The target was a PqqD family protein from Microbacterium.

Target sequence: MSGGRGFPLRLSANVVWTKTGDVVYVANAAGAHPFVLRALEGTAATIWEMLQDGPTEQALFSRIAKAYGVDPEAVIPEVRQFLADLRVGNLLAHDG

Starting minibinder: LPLLFYSNGEIEFILPISIDPKLSAEERKKIALEIIKKAAPILYPEIRKRRRKRKKKGEEEEEEEEEELQKVLEKILELLAQ

Predicted structure:
Amino acid sequence: MSGGRGFPLRLSANVVWTKTGDVVYVANAAGAHPFVLRALEGTAATIWEMLQDGPTEQALFSRIAKAYGVDPEAVIPEVRQFLADLRVGNLLAHDG
Amino acid sequence: LPLLFYSNGEIEFILPISIDPKLSAEERKKIALEIIKKAAPILYPEIRKRRRKRKKKGEEEEEEEEEELQKVLEKILELLAQ
């Protein structure tokens, strides 16, 4: 795993999720009390589904940019903020 | 708005439920998955209703939205108690 590609993003070990309609519902089973459920809509739901493949950040940026017809560099700040929010919520594993 | 990817996209529901921490990780995941699968069909109509209200927002509706959310949470808890 070279610095040029980065490490694969990993969901937290105890994450479970389901999709109903266009909404993804996700929880971390390790947080036993209280039980916190998050509903992801729109672009958040789409990115969540892309994360299931364990992409690197660069692969994720490219895929999102292609899906929305924008330059990959244009999505970097917003996507990194979303990934950080997922880490705070214990839905994405922390790097390093 | 840099949060357009997320501005309508995250709603957090805190349920007054405990999953026994002594259970294995696999057992806790099974229970958690059952909870979210039961809750999702009840939550989906409320999420869609909130999406519509954001398009025609009125300030009087904030108190009504809180009451409706409480009713939705009560339905989820009732279902899970069965």
């Amino acid at each position: 795993m070279s610095g040029g590609r980065g490490f694969p993003l990993r969901l937290s070990a105890n994450v479970v999720w389901t999709k109903t309609g266009d909404v993804v519902y996700v929880a971390n089973a390790a947080g036993a009390h209280p039980f916190v459920l998050r509903a992801l809509e729109g672009t958040a739901a789409t990115i969540w589904e892309m994360l299931q493949d364990g992409p690197t950040e660069q692969a994720l940026f490219s895929r999102i940019a292609k899906a929305y017809g924008v330059d990959p560099e244009a999505v970097i700040p917003e996507v990194r903020q979303f990934l950080a929010d997922l880490r705070v919520g214990n839905l994405l594993a922390h790097d390093g | 708005l840099p949060l357009l990817f997320y501005s309508n996209g995250e709603i957090e529901f805190i349920l007054p439920i405990s999953i026994d921490p002594k259970l294995s990780a696999e057992e806790r995941k099974k229970i958690a998955l059952e909870i979210i699968k039961k809750a999702a069909p009840i939550l989906y109509p409320e999420i869609r209703k909130r999406r519509r209200k954001r398009k025609k927002k009125g300030e009087e509706e904030e108190e009504e939205e809180e009451e409706e959310l409480q009713k939705v949470l009560e339905k989820i808890l009732e279902l899970l108690a069965q």

All structures and binding changes described here were computed predictions, not measurements.

Trial 1, Glu10Met + Ile14Thr + Arg28Gln, was predicted to be affinity-enhancing. On the binder's strand, Glu10 had lain against target Leu40, near the like charge of Asp85. Methionine removed that charge and packed against target Arg38, Leu40 and Phe82, plausibly a better match for this largely nonpolar patch. Thr14 still met target Pro34, while Gln28, in the first helix, gained a hydrogen bond to the target's Gly31 backbone. No mutation was tested alone, and all three were carried forward as the template.

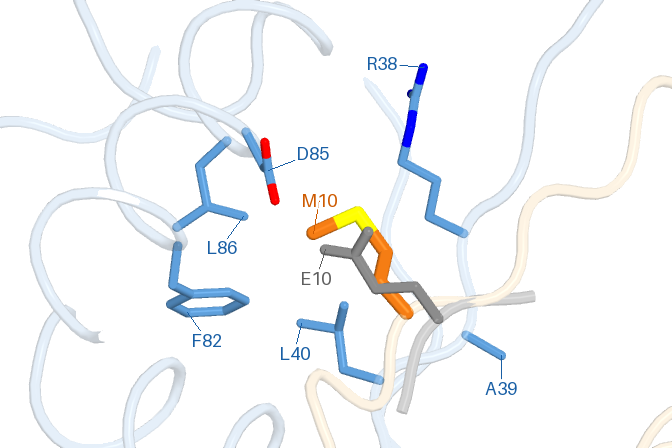
Glu10Met beside target Arg38, Leu40, Phe82 and Asp85, with the old side chain gray, the new one orange and target residues blue. Throughout, dashed lines are the polar contacts of just the one model drawn; the text counts only contacts that most of the models share.

In trial 2, with Ile11Lys + Ile17Met + Ala32Ser + Ile36Phe present, predicted binding appeared greatly diminished. Binder residues 11 and 17 had supplied backbone hydrogen bonds, while Ala32 and Ile36 seated the helix around target Phe35. A polar serine and a bulky phenylalanine may have spoiled that fit, but the variant could not be placed reliably, so its contacts were unknown.

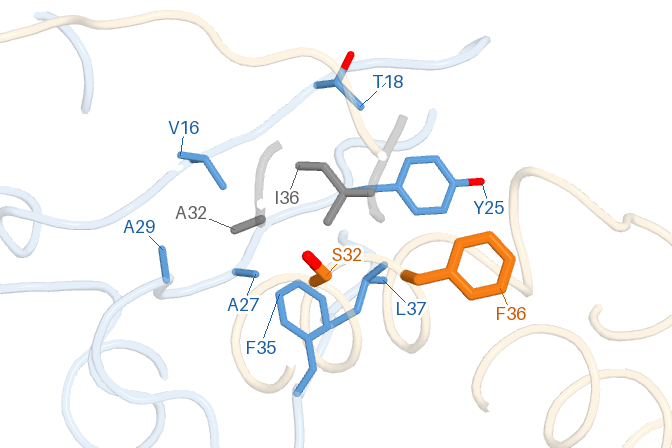
Ile36Phe + Ala32Ser laid onto the template's pose, near target Val16, Thr18, Phe35 and Leu37.

With Leu4Ile + Phe5Val + Ala40Glu in trial 3, the binder was expected to hold the target about as firmly, and the template stayed. Shortening loop residue 5 removed its contact with target Glu78. On the helix, Glu40 kept alanine's contact with target Tyr25 and added a hydrogen bond to Thr20. These changes were perhaps minor or offsetting.

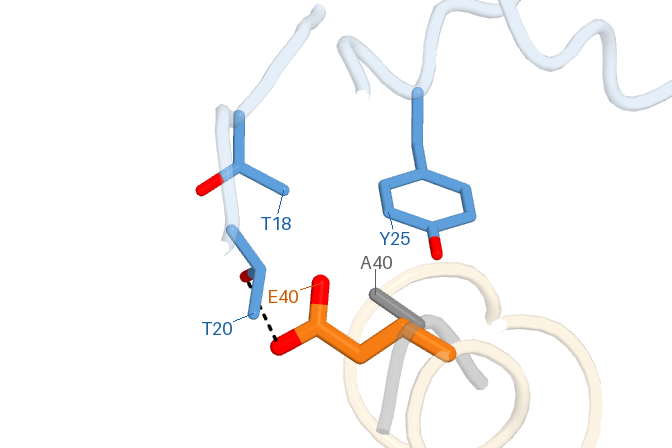
Ala40Glu with target Thr18, Thr20 and Tyr25.

According to the model, Phe13Val + Ala40Asp + Tyr44Glu in trial 4 likely diminished binding. Val13 preserved the backbone bond to target Leu37, and Asp40 bonded to target Thr20. Helix residue 44, however, traded contacts with target Asp22 and Val23 for a backbone hydrogen bond with Tyr25. Losing the aromatic ring and adding acids near target Asp22 may both have hurt.

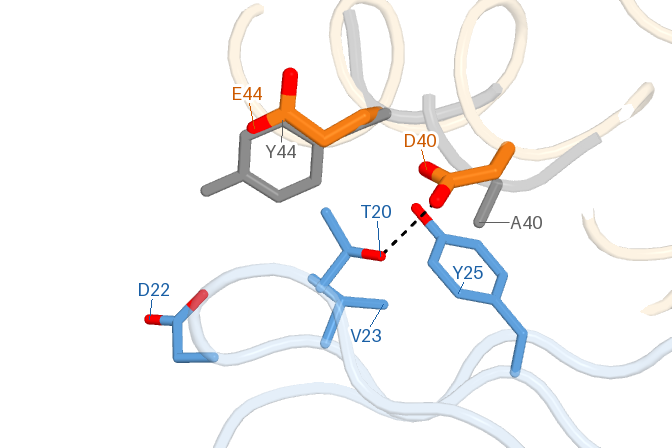
Tyr44Glu + Ala40Asp with target Thr20, Asp22, Val23 and Tyr25.

Trial 5, Leu4Gln + Phe13Leu + Leu33Phe, was computed to be roughly affinity-neutral and was not kept. Gln4 only grazed the target, and helix residue 33 shifted from target Val16 to Thr18. Leu13 maintained the backbone bond to target Leu37, suggesting that this strand position did not require an aromatic ring.

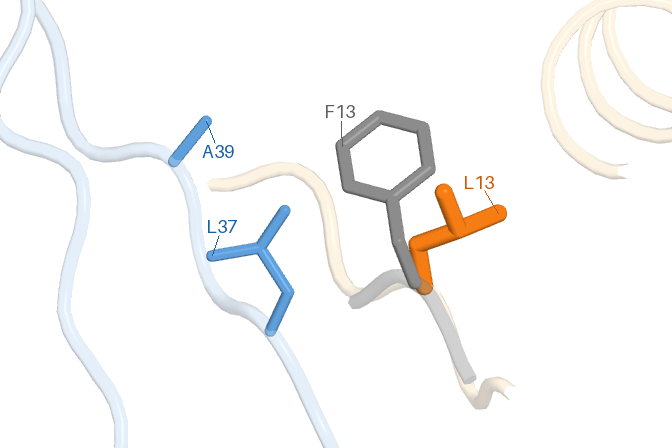
Phe13Leu beside target Leu37 and Ala39.

In the presence of Asn8Ala + Ser18Tyr + Gln28Phe + Lys37Thr, in trial 6, modelled binding fell sharply. Loop residue 18 lost its hydrogen bond to target His33, and residue 28 exchanged its bond to target Gly31 for packing against Ala29 and Ala30. Thr37 scarcely reached target Thr18. Binder Ile17 and Ile19 also lost their backbone bonds, so the larger side chains may have displaced the loop.

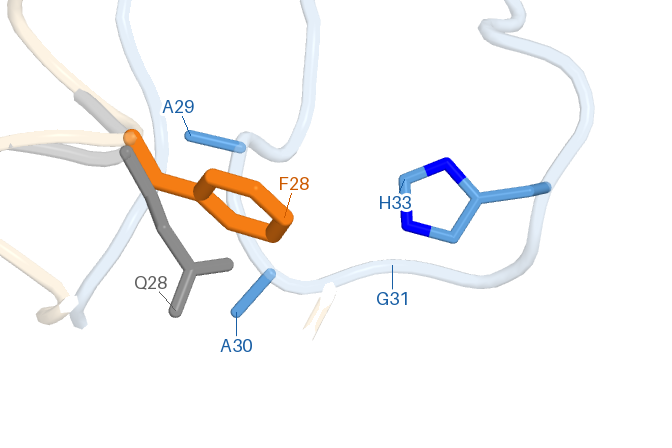
Gln28Phe near target Ala29, Ala30, Gly31 and His33.

Carrying Gly9Trp + Ile11Met + Ala40Lys, the trial 7 binder was predicted to grip about as firmly as the template, which remained in place. Residues 9 and 11 kept their backbone bonds to target Glu41 and Ala39. Trp9 added packing around target Gly42, and Lys40 bonded to target Thr20, but binder Met10 and Ile36 lost some contacts. Position 40 had now accommodated either charge.

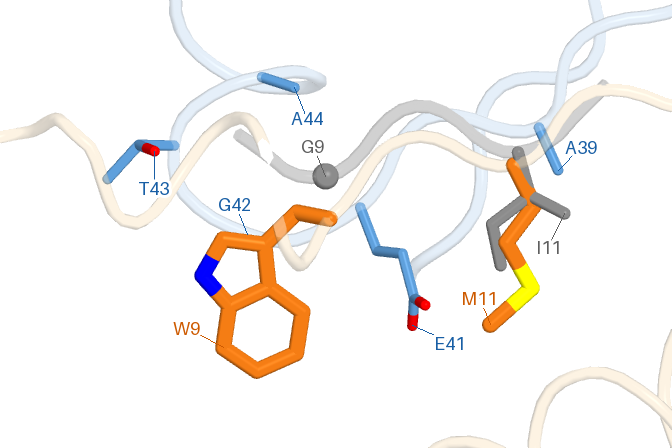
Gly9Trp + Ile11Met with target Ala39, Glu41, Gly42 and Ala44.

The model suggested that Phe5Leu + Glu12Gln + Ile17Tyr + Gln28Arg, in trial 8, had little effect on binding, and the set was dropped. Residue 5 moved from target Glu78 to Thr43, and Gln12 replaced a salt bridge to target Arg38 with a hydrogen bond. Tyr17 retained its backbone bond, while Arg28 bonded to target Ala29 instead of Gly31. These looked like exchanges of comparable contacts.

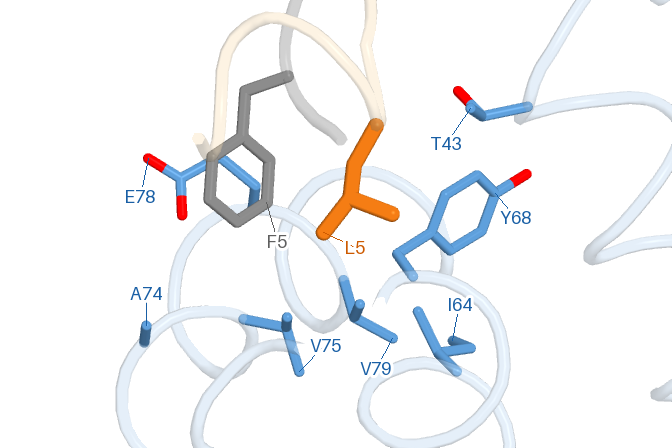
Phe5Leu among target Thr43, Val75, Glu78 and Val79.

The prediction for trial 9, Phe5Leu + Lys29Gln + Ala39Val, was about affinity-neutral, leaving the template unchanged. On the helix, Gln29 stayed against target Asn14 and Val16, and its amide formed a hydrogen bond with Asn14. Leu5 and Val39 only brushed the target, which may explain their small influence.

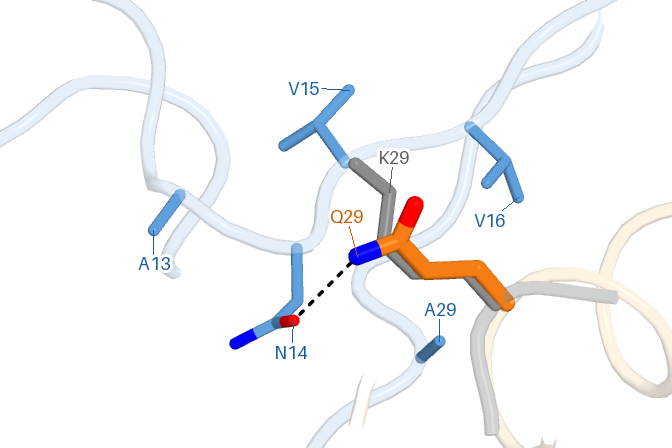
Lys29Gln near target Asn14, Val16 and Ala29.

With Glu12Gln + Leu33Met + Arg50Met + Leu69Ala present in trial 10, predicted binding appeared enhanced, and this variant became the template. Gln12 still lay against target Val36 and Arg38, with a hydrogen bond replacing the salt bridge. The flexible Met33 reached target Trp17, whereas leucine had met Val16. Binder residues 50 and 69 made no lasting target contact before or after. Since Glu12Gln had also appeared in neutral trial 8, the other mutations may have mattered, but the contacts did not settle the cause.

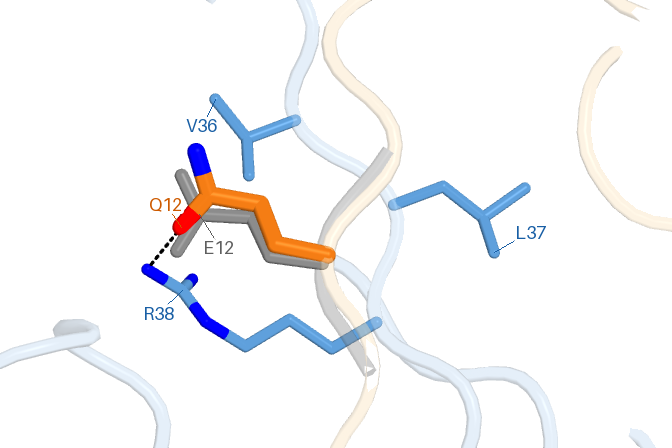
Glu12Gln beside target Val36, Leu37 and Arg38.

With Phe13Trp + Ile35Val + Leu43Lys in trial 11, the modelled binder held the target far less firmly. Trp13 added packing against target Leu37 and Ala39, and Val35 still touched target Phe35. But Lys43 abandoned leucine's contacts with target Tyr25 and Leu37, and neighbouring binder Tyr44 lost its bond to target Asp22. A charge probably suited this hydrophobic helix face poorly.

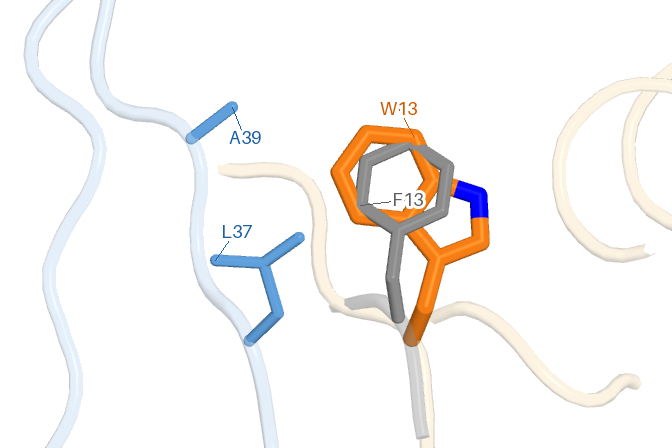
Phe13Trp with target Leu37 and Ala39.

By the model's account, Ser7Arg + Ile11Trp + Phe13Gln + Ile47Arg in trial 12 likely weakened binding greatly. Strand residues 11 and 13 kept their backbone bonds, and Arg7 found no stable partner. Ile47 had covered target Val23 and Tyr25, whereas Arg47 left them, and binder Ile36 and Leu43 also lost target Tyr25. Disrupted nonpolar packing along the helix was a plausible cause.

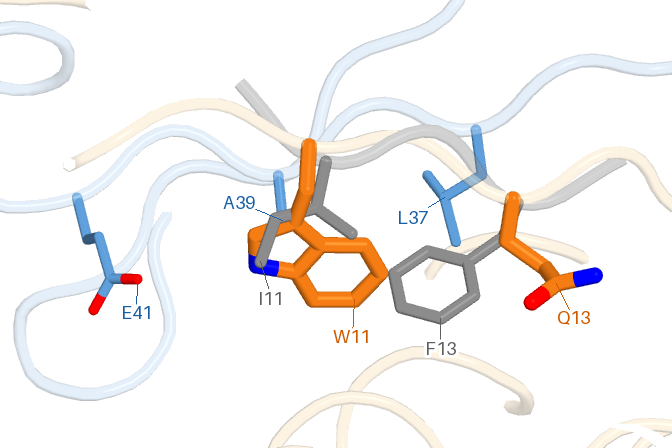
Ile11Trp + Phe13Gln near target Leu37, Ala39 and Glu41.

Trial 13, Leu4Phe + Ile19Val + Ile35Gln, was predicted to be affinity-reducing. Residue 4 moved from target Val75 to Glu78, while Val19 kept isoleucine's contacts with target Ala32 and Phe35. Gln35 still met target Phe35, although a polar amide may have suited that ring less well. Farther along the helix, Ile36 lost target Tyr25 and Leu43 lost target Leu37.

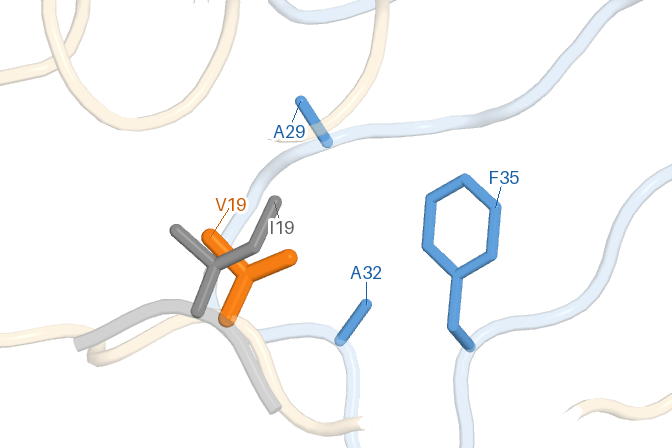
Ile19Val beside target Ala29, Ala32 and Phe35.

In the presence of Ser7Phe + Phe13Tyr + Ile17Gln + Leu43Lys, in trial 14, computed binding appeared much weaker. Phe7 gained broad packing around target Thr43, Val79 and Phe82, and residues 13 and 17 kept their backbone bonds. Yet Lys43 again disengaged, and binder Tyr44 and Arg51 lost their links to target Asp22. The resemblance to trial 11 implicated Leu43Lys without isolating it.

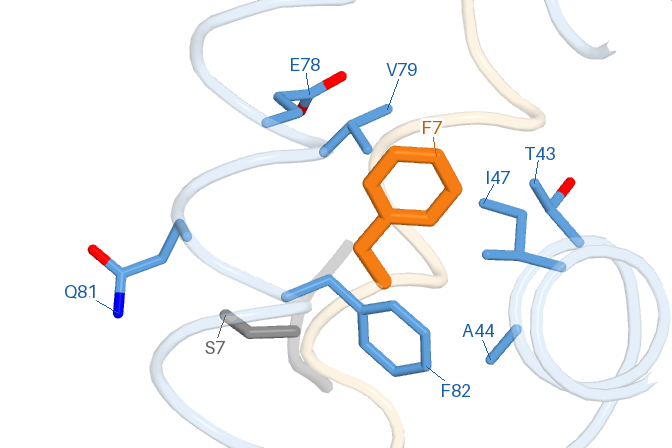
Ser7Phe among target Thr43, Ile47, Glu78, Val79 and Phe82.

With Leu3Tyr + Gln12Asp + Leu15Lys + Ala39Leu in trial 15, the binder was expected to hold on far more loosely. Tyr3 stayed off the interface, Asp12 restored a salt bridge to target Arg38, and Leu39 reached target Leu37 as binder Leu43 lost it. Residue 15 lost its backbone bond to target Phe35, and Ser18 its bond to target His33, suggesting that lysine had unsettled the strand's end.

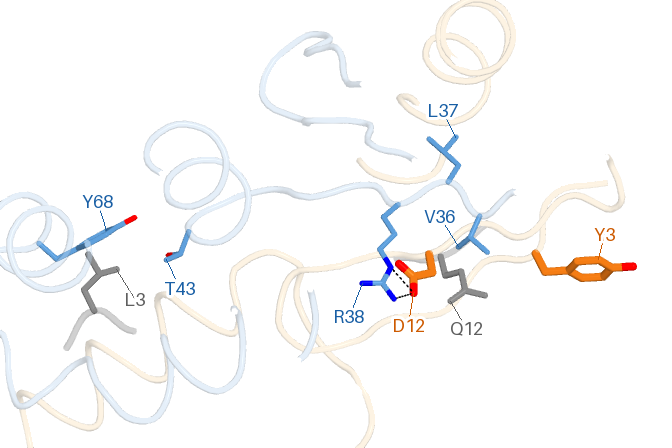
Gln12Asp + Leu3Tyr with target Val36, Arg38, Thr43 and Tyr68.

The model indicated that Leu1Val + Ser7Gly + Leu15Arg + Tyr44His, in trial 16, likely diminished binding severely. Val1 and Gly7 had no stable target contacts. Arg15, like lysine, lost the backbone bond to target Phe35, and the following loop shed hydrogen bonds. His44 bonded to target Tyr25 instead of Asp22. Either the charge at 15 or the loss of tyrosine could have contributed.

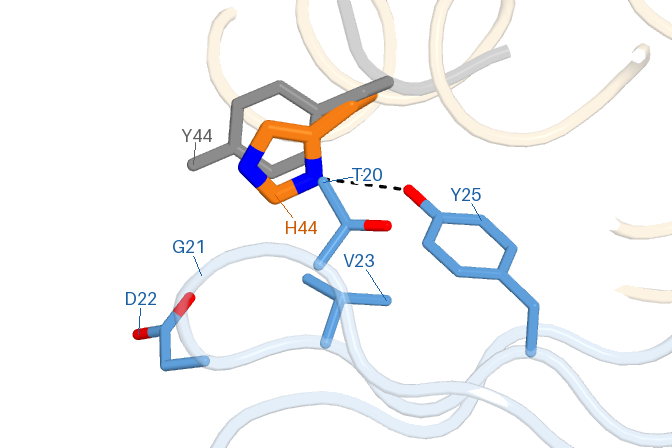
Tyr44His near target Thr20, Asp22, Val23 and Tyr25.

The best predicted design was the trial 10 template, carrying Glu10Met + Glu12Gln + Ile14Thr + Arg28Gln + Leu33Met + Arg50Met + Leu69Ala.

Final sequence: LPLLFYSNGMIQFTLPISIDPKLSAEEQKKIAMEIIKKAAPILYPEIRKMRRKRKKKGEEEEEEEEEEAQKVLEKILELLAQ

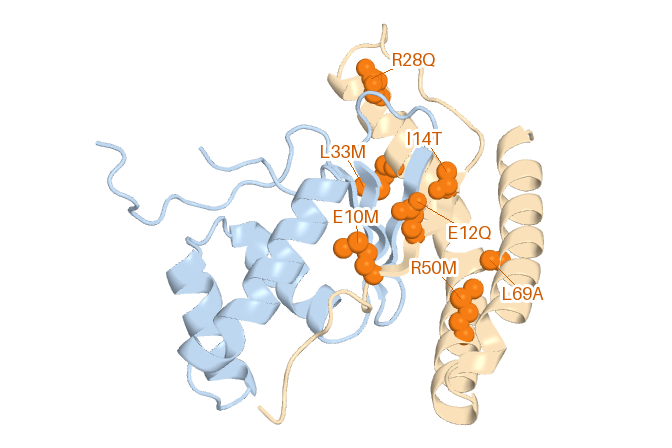
The final complex, with the target pale blue, the binder pale orange and side chains that differ from the start as orange spheres.

The predictions favored a binder whose strand and flanking loops paired with the target's backbone through positions 9, 11, 13, 15, 17 and 19. Preferred side chains there were nonpolar Met10 near target Leu40 and Phe82, a hydrogen-bonding partner for target Arg38 at 12, phenylalanine or leucine at 13, leucine at 15, and small, polar Ser18 beside target His33.

On the helix, they favored small Ala32 and aliphatic Ile35, Ile36, Leu43 and Ile47 over the target's Val23, Tyr25, Phe35 and Leu37, with binder Tyr44 and Arg51 engaging target Asp22. Binder positions 5 and 40 were more permissive. Although mutations always came in groups, the predictions argued against positive charges at 15, 43 or 47, replacing Tyr44, and crowding the loop around Ser18. Extra contacts elsewhere did not make up for those losses.